Editing a minibinder against a bacterial LysR family transcriptional regulator

The target is a bacterial LysR family transcriptional regulator, possibly just one domain of it.

Target sequence: ARHMDTLKAIQVFVSIAQHGNLTKAAEHLNYSRAMVSRYLEHLEHTFSTRLFQRNTRKISLTPAGEKALLYCENILQQQQLLQELAAPEQHNGTIRFTCGLFLFELGVAECIRQFKRQHPHIQFDVYLTESTMD

Starting binder: SERLRELVRRQAPNINHAAAEEFFDFLRDFANLVVRAIRRYGADSEQGRAYREFYDLLLDLIELIVEEAMPDDPEVHEAFERLRRENERLLNQ

The two are predicted to dock like this:
Amino acid sequence: ARHMDTLKAIQVFVSIAQHGNLTKAAEHLNYSRAMVSRYLEHLEHTFSTRLFQRNTRKISLTPAGEKALLYCENILQQQQLLQELAAPEQHNGTIRFTCGLFLFELGVAECIRQFKRQHPHIQFDVYLTESTMD
Amino acid sequence: SERLRELVRRQAPNINHAAAEEFFDFLRDFANLVVRAIRRYGADSEQGRAYREFYDLLLDLIELIVEEAMPDDPEVHEAFERLRRENERLLNQ
């Protein structure tokens, strides 16, 4: 089984709390409903507590969920500040990113090749990692 | 494009659904980063228009992966259409 991303699970939790249901959170994040459910389950296991009440038609937070929401919102705010500091920088026409080798060869490299025919001044600085496939 | 389609179709049998979902997540994040760059430069600027072309190529790649590796997953198809609509909204602001 693949390791679940706790930071993504935090994003899912906050989105559910903000939107009031899993379907709207999935729509907001561009995830499937199943992925939203799995990330929430992952976070509840990580914290060893339930974050939402189970017995209501409407999504409502448990007391632990209310407290966790405050901390999770702060975590996401700090992540956003770091992303703004380390945001992709288009300096001197260079786009920098990290990509798995298989996905790069599947199509990202061809996208870059086609783009550079029209815009040869824009350079790409790609850090290739091992495949994300199991 | 025809070349991109050929590349994806040749590899599609080697892409299981879980891997395809990971590729979708990465490419969505990449497309969103490019959209933010377009907005920072200005969509009508020379740089913004150039990055819009790259964004369009990324969308083509996402669409091909969804169609060829996840053809029977309507939630992923809908997620892709939402991504396209949201980013078009942001680019037209």

All structures and outcomes here were computed, and none has been tested experimentally.

The first step, F26A+I65E, gave a poorer predicted binder than the starting design, which served as the template. Binder Phe26 had rested on the target's Thr98, Cys99 and Leu103, whereas alanine only grazed Leu103. Glu65 kept the isoleucine's contact with target Leu106 but put a charge beside a nonpolar side chain. The pose shifted, and either edit could have been responsible.

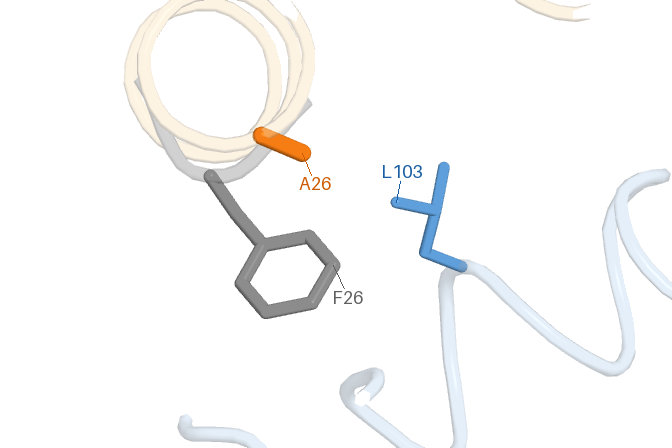
F26A near target Leu103, with the old side chain gray, the new one orange and target residues blue. These views use one predicted model apiece and draw its polar contacts as dashes; the text follows the consensus of the predictions, so the two can differ.

F23Q+F54V was strongly disfavored by the calculation. Binder Phe23 had covered the target's Phe102, Leu103, Leu106 and Met133, while Phe54 sat against its Cys111, Ile112, Phe115 and Phe124. The variant could not be placed reliably. Making one ring polar and shrinking the other probably removed too much hydrophobic packing.

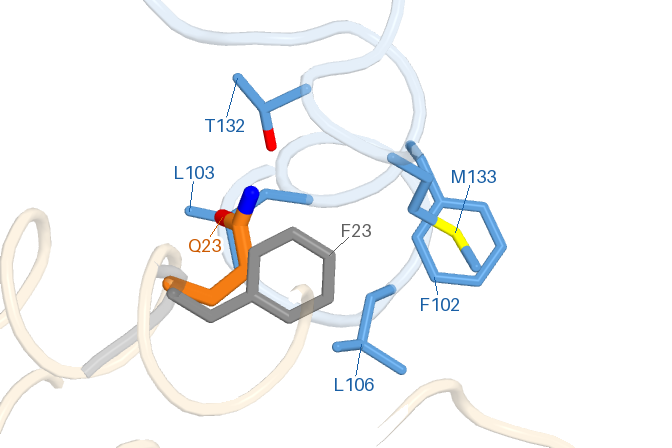
F23Q overlaid on the template's pose, with target Phe102, Leu103, Leu106 and Met133.

With I15L+D25N, the design was predicted to bind worse. Ile15, in a binder loop, had touched the target's Phe102 and Leu106, while Asp25 had no consistent partner. Leucine branches differently from isoleucine and may have fitted less well, but without a dependable pose the cause stayed open.

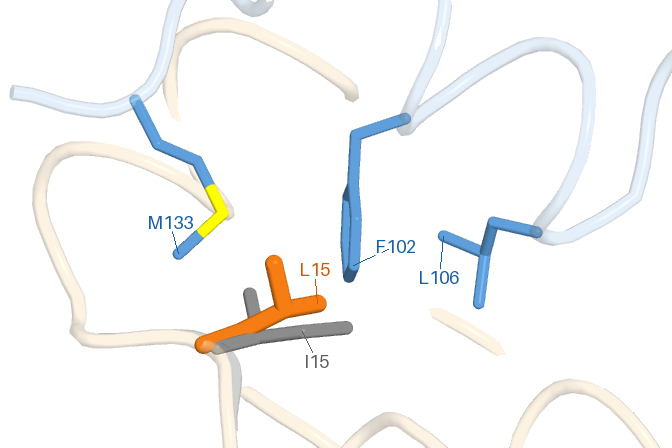
I15L overlaid on the template's pose, with target Phe102, Leu106 and Met133.

R28W was disfavored. Arg28, on the binder's second helix, had made no lasting contact. Tryptophan lay against target Asn30 and hydrogen-bonded to its backbone, and binder Asp29 gained a salt bridge to target Lys8. Meanwhile, binder Ser1 lost its hydrogen bond to target Gln114. Added contacts evidently did not guarantee a better prediction.

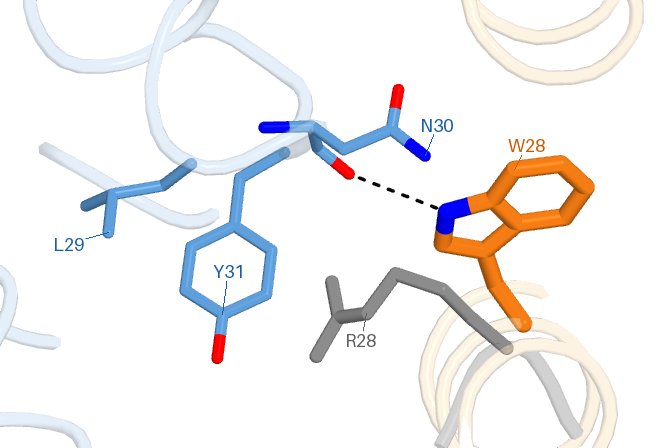
R28W beside target Leu29, Asn30 and Tyr31.

Next, L4F+V8L made a much poorer predicted binder. On the binder's first helix, Leu4 had nestled against the target's Gly107, Glu110 and Cys111, and Val8 had brushed its Leu106. No clear pose emerged. Both replacements were larger, so they may have crowded helices that needed to lie close together.

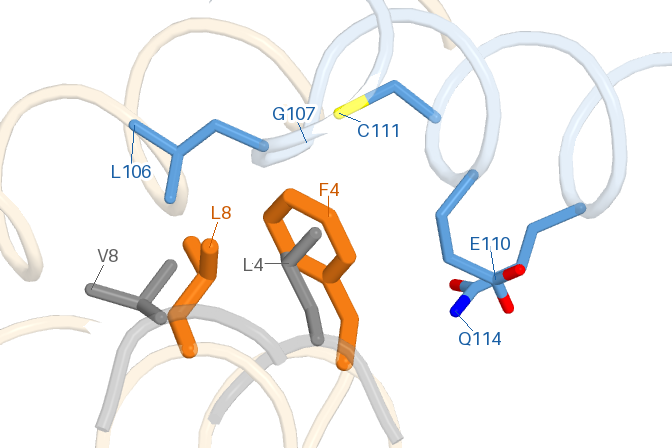
L4F+V8L overlaid on the template's pose, with target Leu106, Gly107, Glu110 and Cys111.

L7Y+Y51L was predicted to bind far worse. Binder Leu7 had leaned on target Glu110, and Tyr51, on the third helix, had reached the target's Gln90, Ile95 and Ile122. The variant's placement was uncertain. Added bulk at position 7 or the loss of the ring and hydroxyl at 51 could each have mattered.

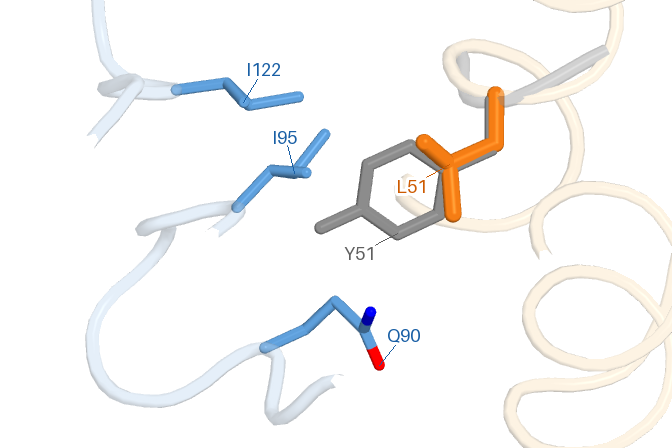
Y51L overlaid on the template's pose, with target Gln90, Ile95 and Ile122.

For Y41S+F54M, the result was a poorer predicted binder with no trustworthy pose. Serine removed the binder ring that had touched target Gln90. Methionine kept position 54 hydrophobic, but its flexible chain may have been a weak substitute for a flat ring beside the target's Phe115 and Phe124.

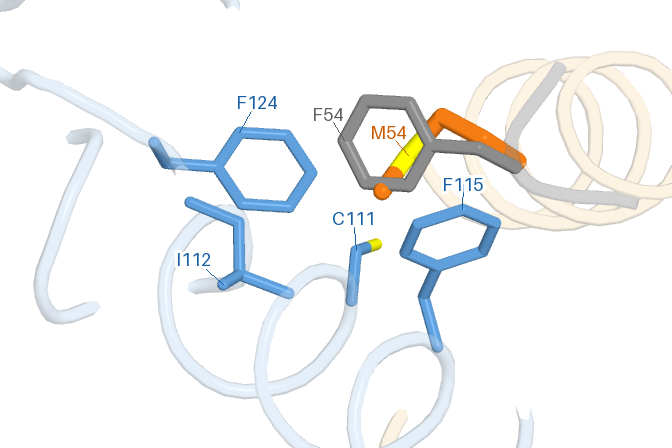
F54M with target Cys111, Ile112, Phe115 and Phe124.

L4F+F23Q was heavily disfavored. It enlarged the binder residue facing target Gly107 and put an amide where a ring had covered the target's Phe102, Leu103 and Leu106. The model found no convincing placement. Each edit had appeared in an earlier disfavored pair, but neither was tested alone.

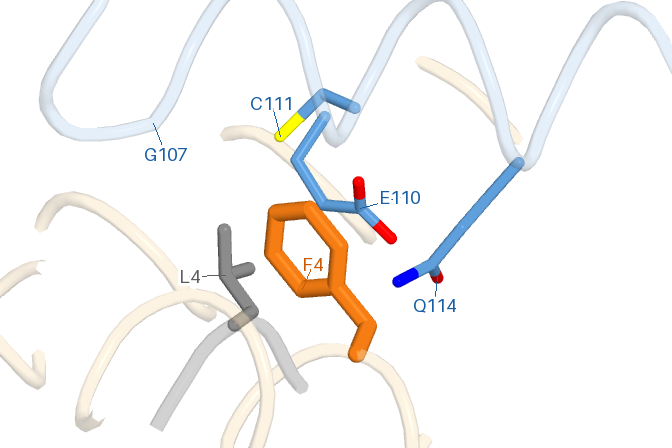
L4F overlaid on the template's pose, with target Gly107, Glu110, Cys111 and Gln114.

A19Q+L57M produced a better predicted binder and became the template. Binder Ala19 had touched target Met133, whereas glutamine just reached target Phe102. Met57 kept the leucine's partners, the target's Cys111, Gln114 and Phe115, and its flexibility may have eased the fit. Binder Glu21 also gained a salt bridge to target Arg38, and both it and binder Phe24 met target Met35. Neither edit could be credited separately.

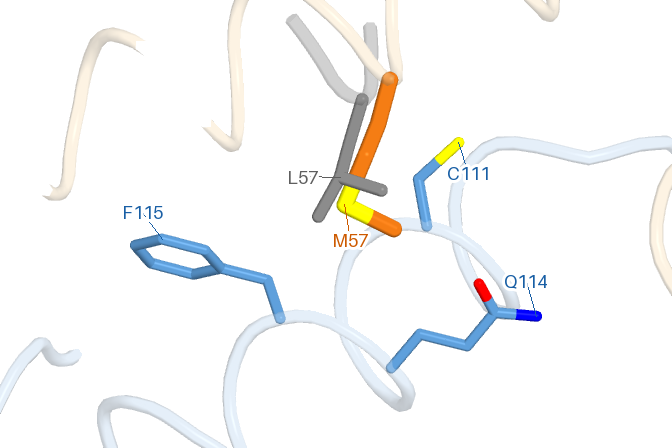
L57M against target Cys111, Gln114 and Phe115.

Y41H left predicted binding about the same, so the template was kept. Binder Tyr41 by now only skimmed target Gln90, and histidine was similarly distant from the target's Gln90 and His91. The position seemed peripheral enough to accept either ring.

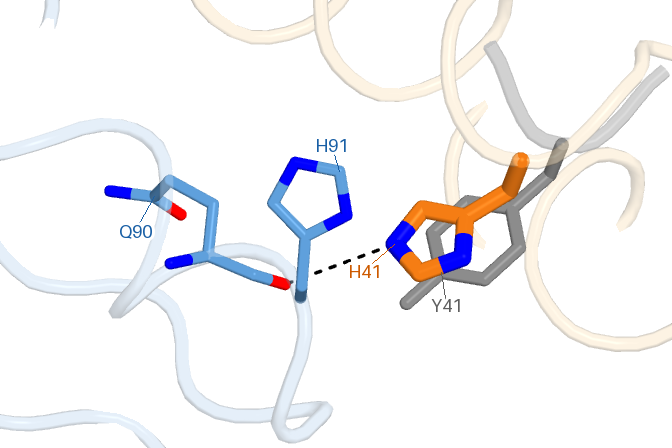
Y41H near target Gln90 and His91.

Q19D, in the following step, was predicted to bind much worse. The glutamine's light touch on target Phe102 disappeared, as did the contacts of binder Phe24 with target Met35 and binder Asp25 with target Tyr39. Alanine and glutamine had both been accommodated here, suggesting that a negative charge near the hydrophobic patch, and close to the binder's own acidic residues, was the difficulty.

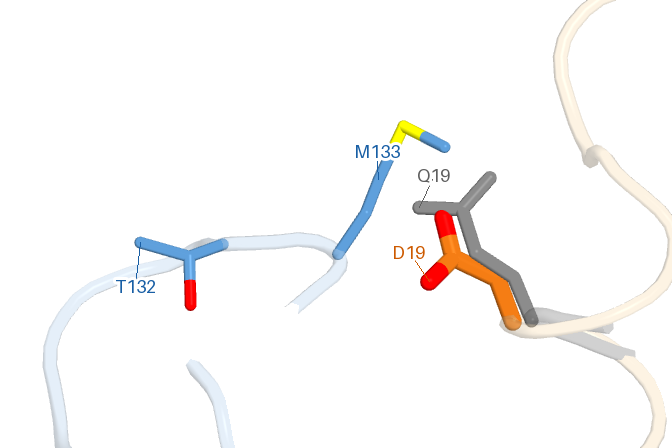
Q19D with target Thr132 and Met133, the old binder overlaid on the new pose.

The calculation favored E22A+F26M, and this variant became the template. Binder Glu22 had only glancing contacts, and alanine had no steady ones. Met26 retained the target's Phe97, Cys99 and Leu103 but let go of its Thr98. Binder Phe30, Leu33 and Glu46 gained target Val126, Ile95 and Ile122, respectively, while the contacts with target Met35 and Arg38 went. A pliable side chain may have helped the second helix settle against the target's strand, though removing the charge could also have contributed.

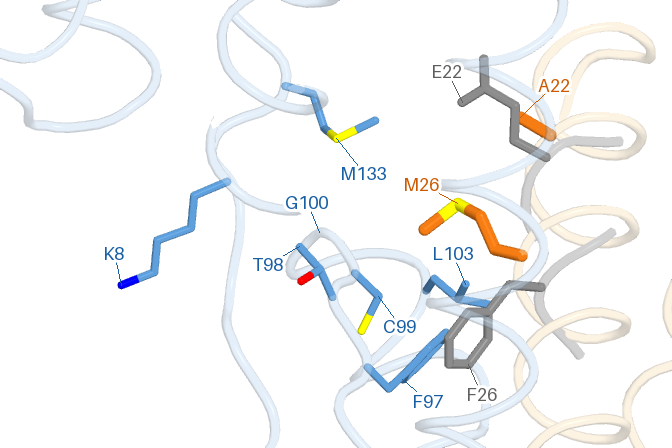
E22A+F26M with target Phe97, Thr98, Cys99, Leu103 and Met133.

N14H+L61F made no real difference to predicted binding and was not carried forward. Binder position 14 lost a faint contact with target Phe102. Leu61 had lain on the target's Gly107 and Val108, and phenylalanine extended to its Leu103, Leu106 and Cys111 as well. There was apparently room for a ring, but the pair brought no net benefit.

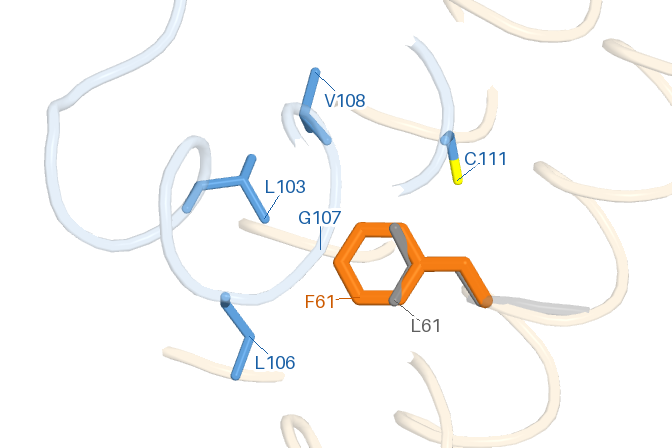
L61F with target Leu103, Leu106, Gly107, Val108 and Cys111, the old binder overlaid on the new pose.

I15V+F54L yielded a far poorer predicted binder. Binder Val15 kept target Phe102 but lost Leu106, while Leu54 kept the target's Phe115 and Phe124 but lost Cys111 and Ile112. Binder Val8 and Gln11 also lost contacts. Both smaller side chains probably underfilled their sites, despite remaining hydrophobic.

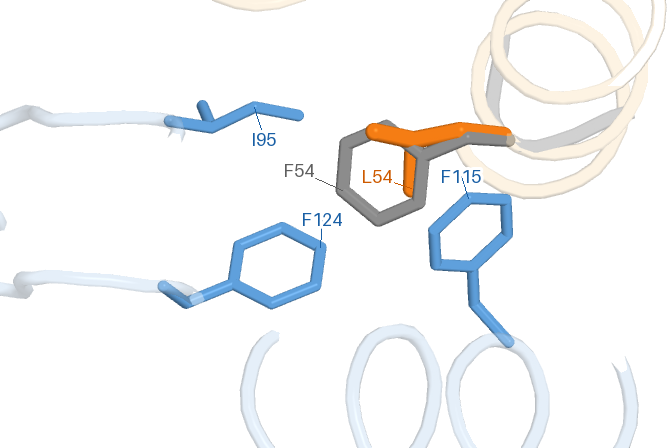
F54L with target Ile95, Phe115 and Phe124, the old binder overlaid on the new pose.

A50I+L61T was sharply disfavored. Binder Ala50 had fitted against the target's Phe115, His119 and Ile122, and isoleucine no longer met His119. Binder Thr61 kept target Gly107 but lost Val108. The pose moved, and the binder's first helix gave up contacts with target Phe102, Leu106 and Cys111. Crowding at 50, or a short polar residue at 61, may have unseated it.

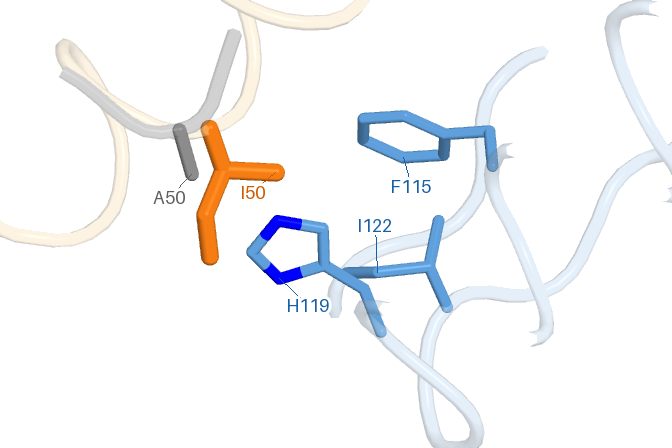
A50I with target Phe115, His119 and Ile122, the old binder overlaid on the new pose.

L58G was predicted to bind better and became the template. Binder Leu58 had touched target Cys111, whereas glycine made no stable contact. The pose shifted, bringing binder Leu33 and Phe54 onto target Phe97 and binder Gln19 onto target Phe102, while some other contacts lapsed. Removing bulk may have let the helices reseat, but the contacts alone did not explain the gain, and glycine usually destabilizes a helix.

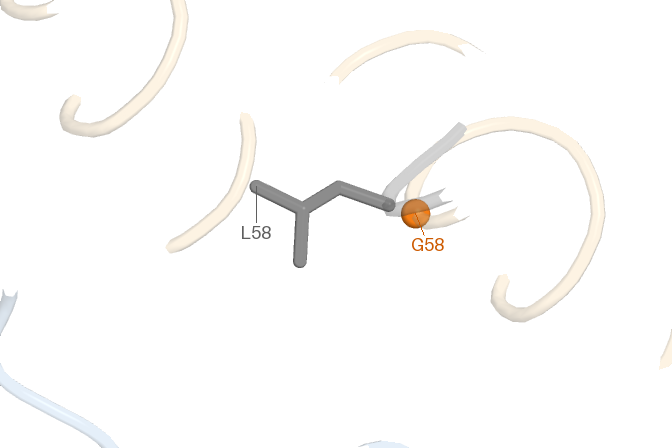
L58G, with the old binder overlaid on the new pose and no target residue close enough to draw.

The best design carried A19Q+E22A+F26M+L57M+L58G. It was a far better predicted binder than the start, with a confidently modelled interface.

Final binder: SERLRELVRRQAPNINHAQAEAFFDMLRDFANLVVRAIRRYGADSEQGRAYREFYDMGLDLIELIVEEAMPDDPEVHEAFERLRRENERLLNQ

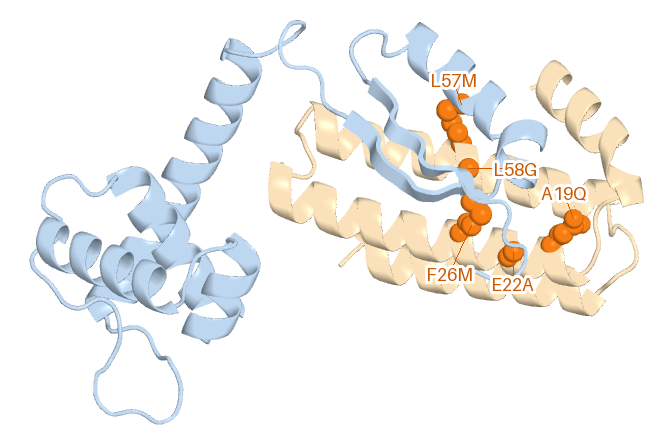
The final complex, with the target pale blue, the binder pale orange and the changed side chains as orange spheres.

Overall, the predictions favored closely fitted hydrophobic side chains over the target's surface from Ile95 to Phe124. Binder Phe54 lay among the target's Phe97, Cys111, Ile112, Phe115 and Phe124, and binder Phe23 covered its Phe102, Leu103 and Leu106. Every variant replacing either ring was disfavored, though always with a second edit. Binder Leu4, Val8, Ile15, Leu61 and Ile65 lined the target's Phe102 to Cys111 stretch. Binder Phe30 and Leu33 met the strand at target Phe97, with Tyr51 hydrogen-bonding to the backbone of target Thr94 and Arg96.

Within paired edits, the calculation favored flexible methionines at binder positions 26 and 57, and it favored glycine at 58 on its own. The clearest things to avoid were aspartate at 19 and tryptophan at 28. With less certainty, the predictions also argued against extra bulk at 4, 7, 8 or 50, smaller side chains at 15 or 51, alanine at 26, and polar residues at 23, 61 or 65.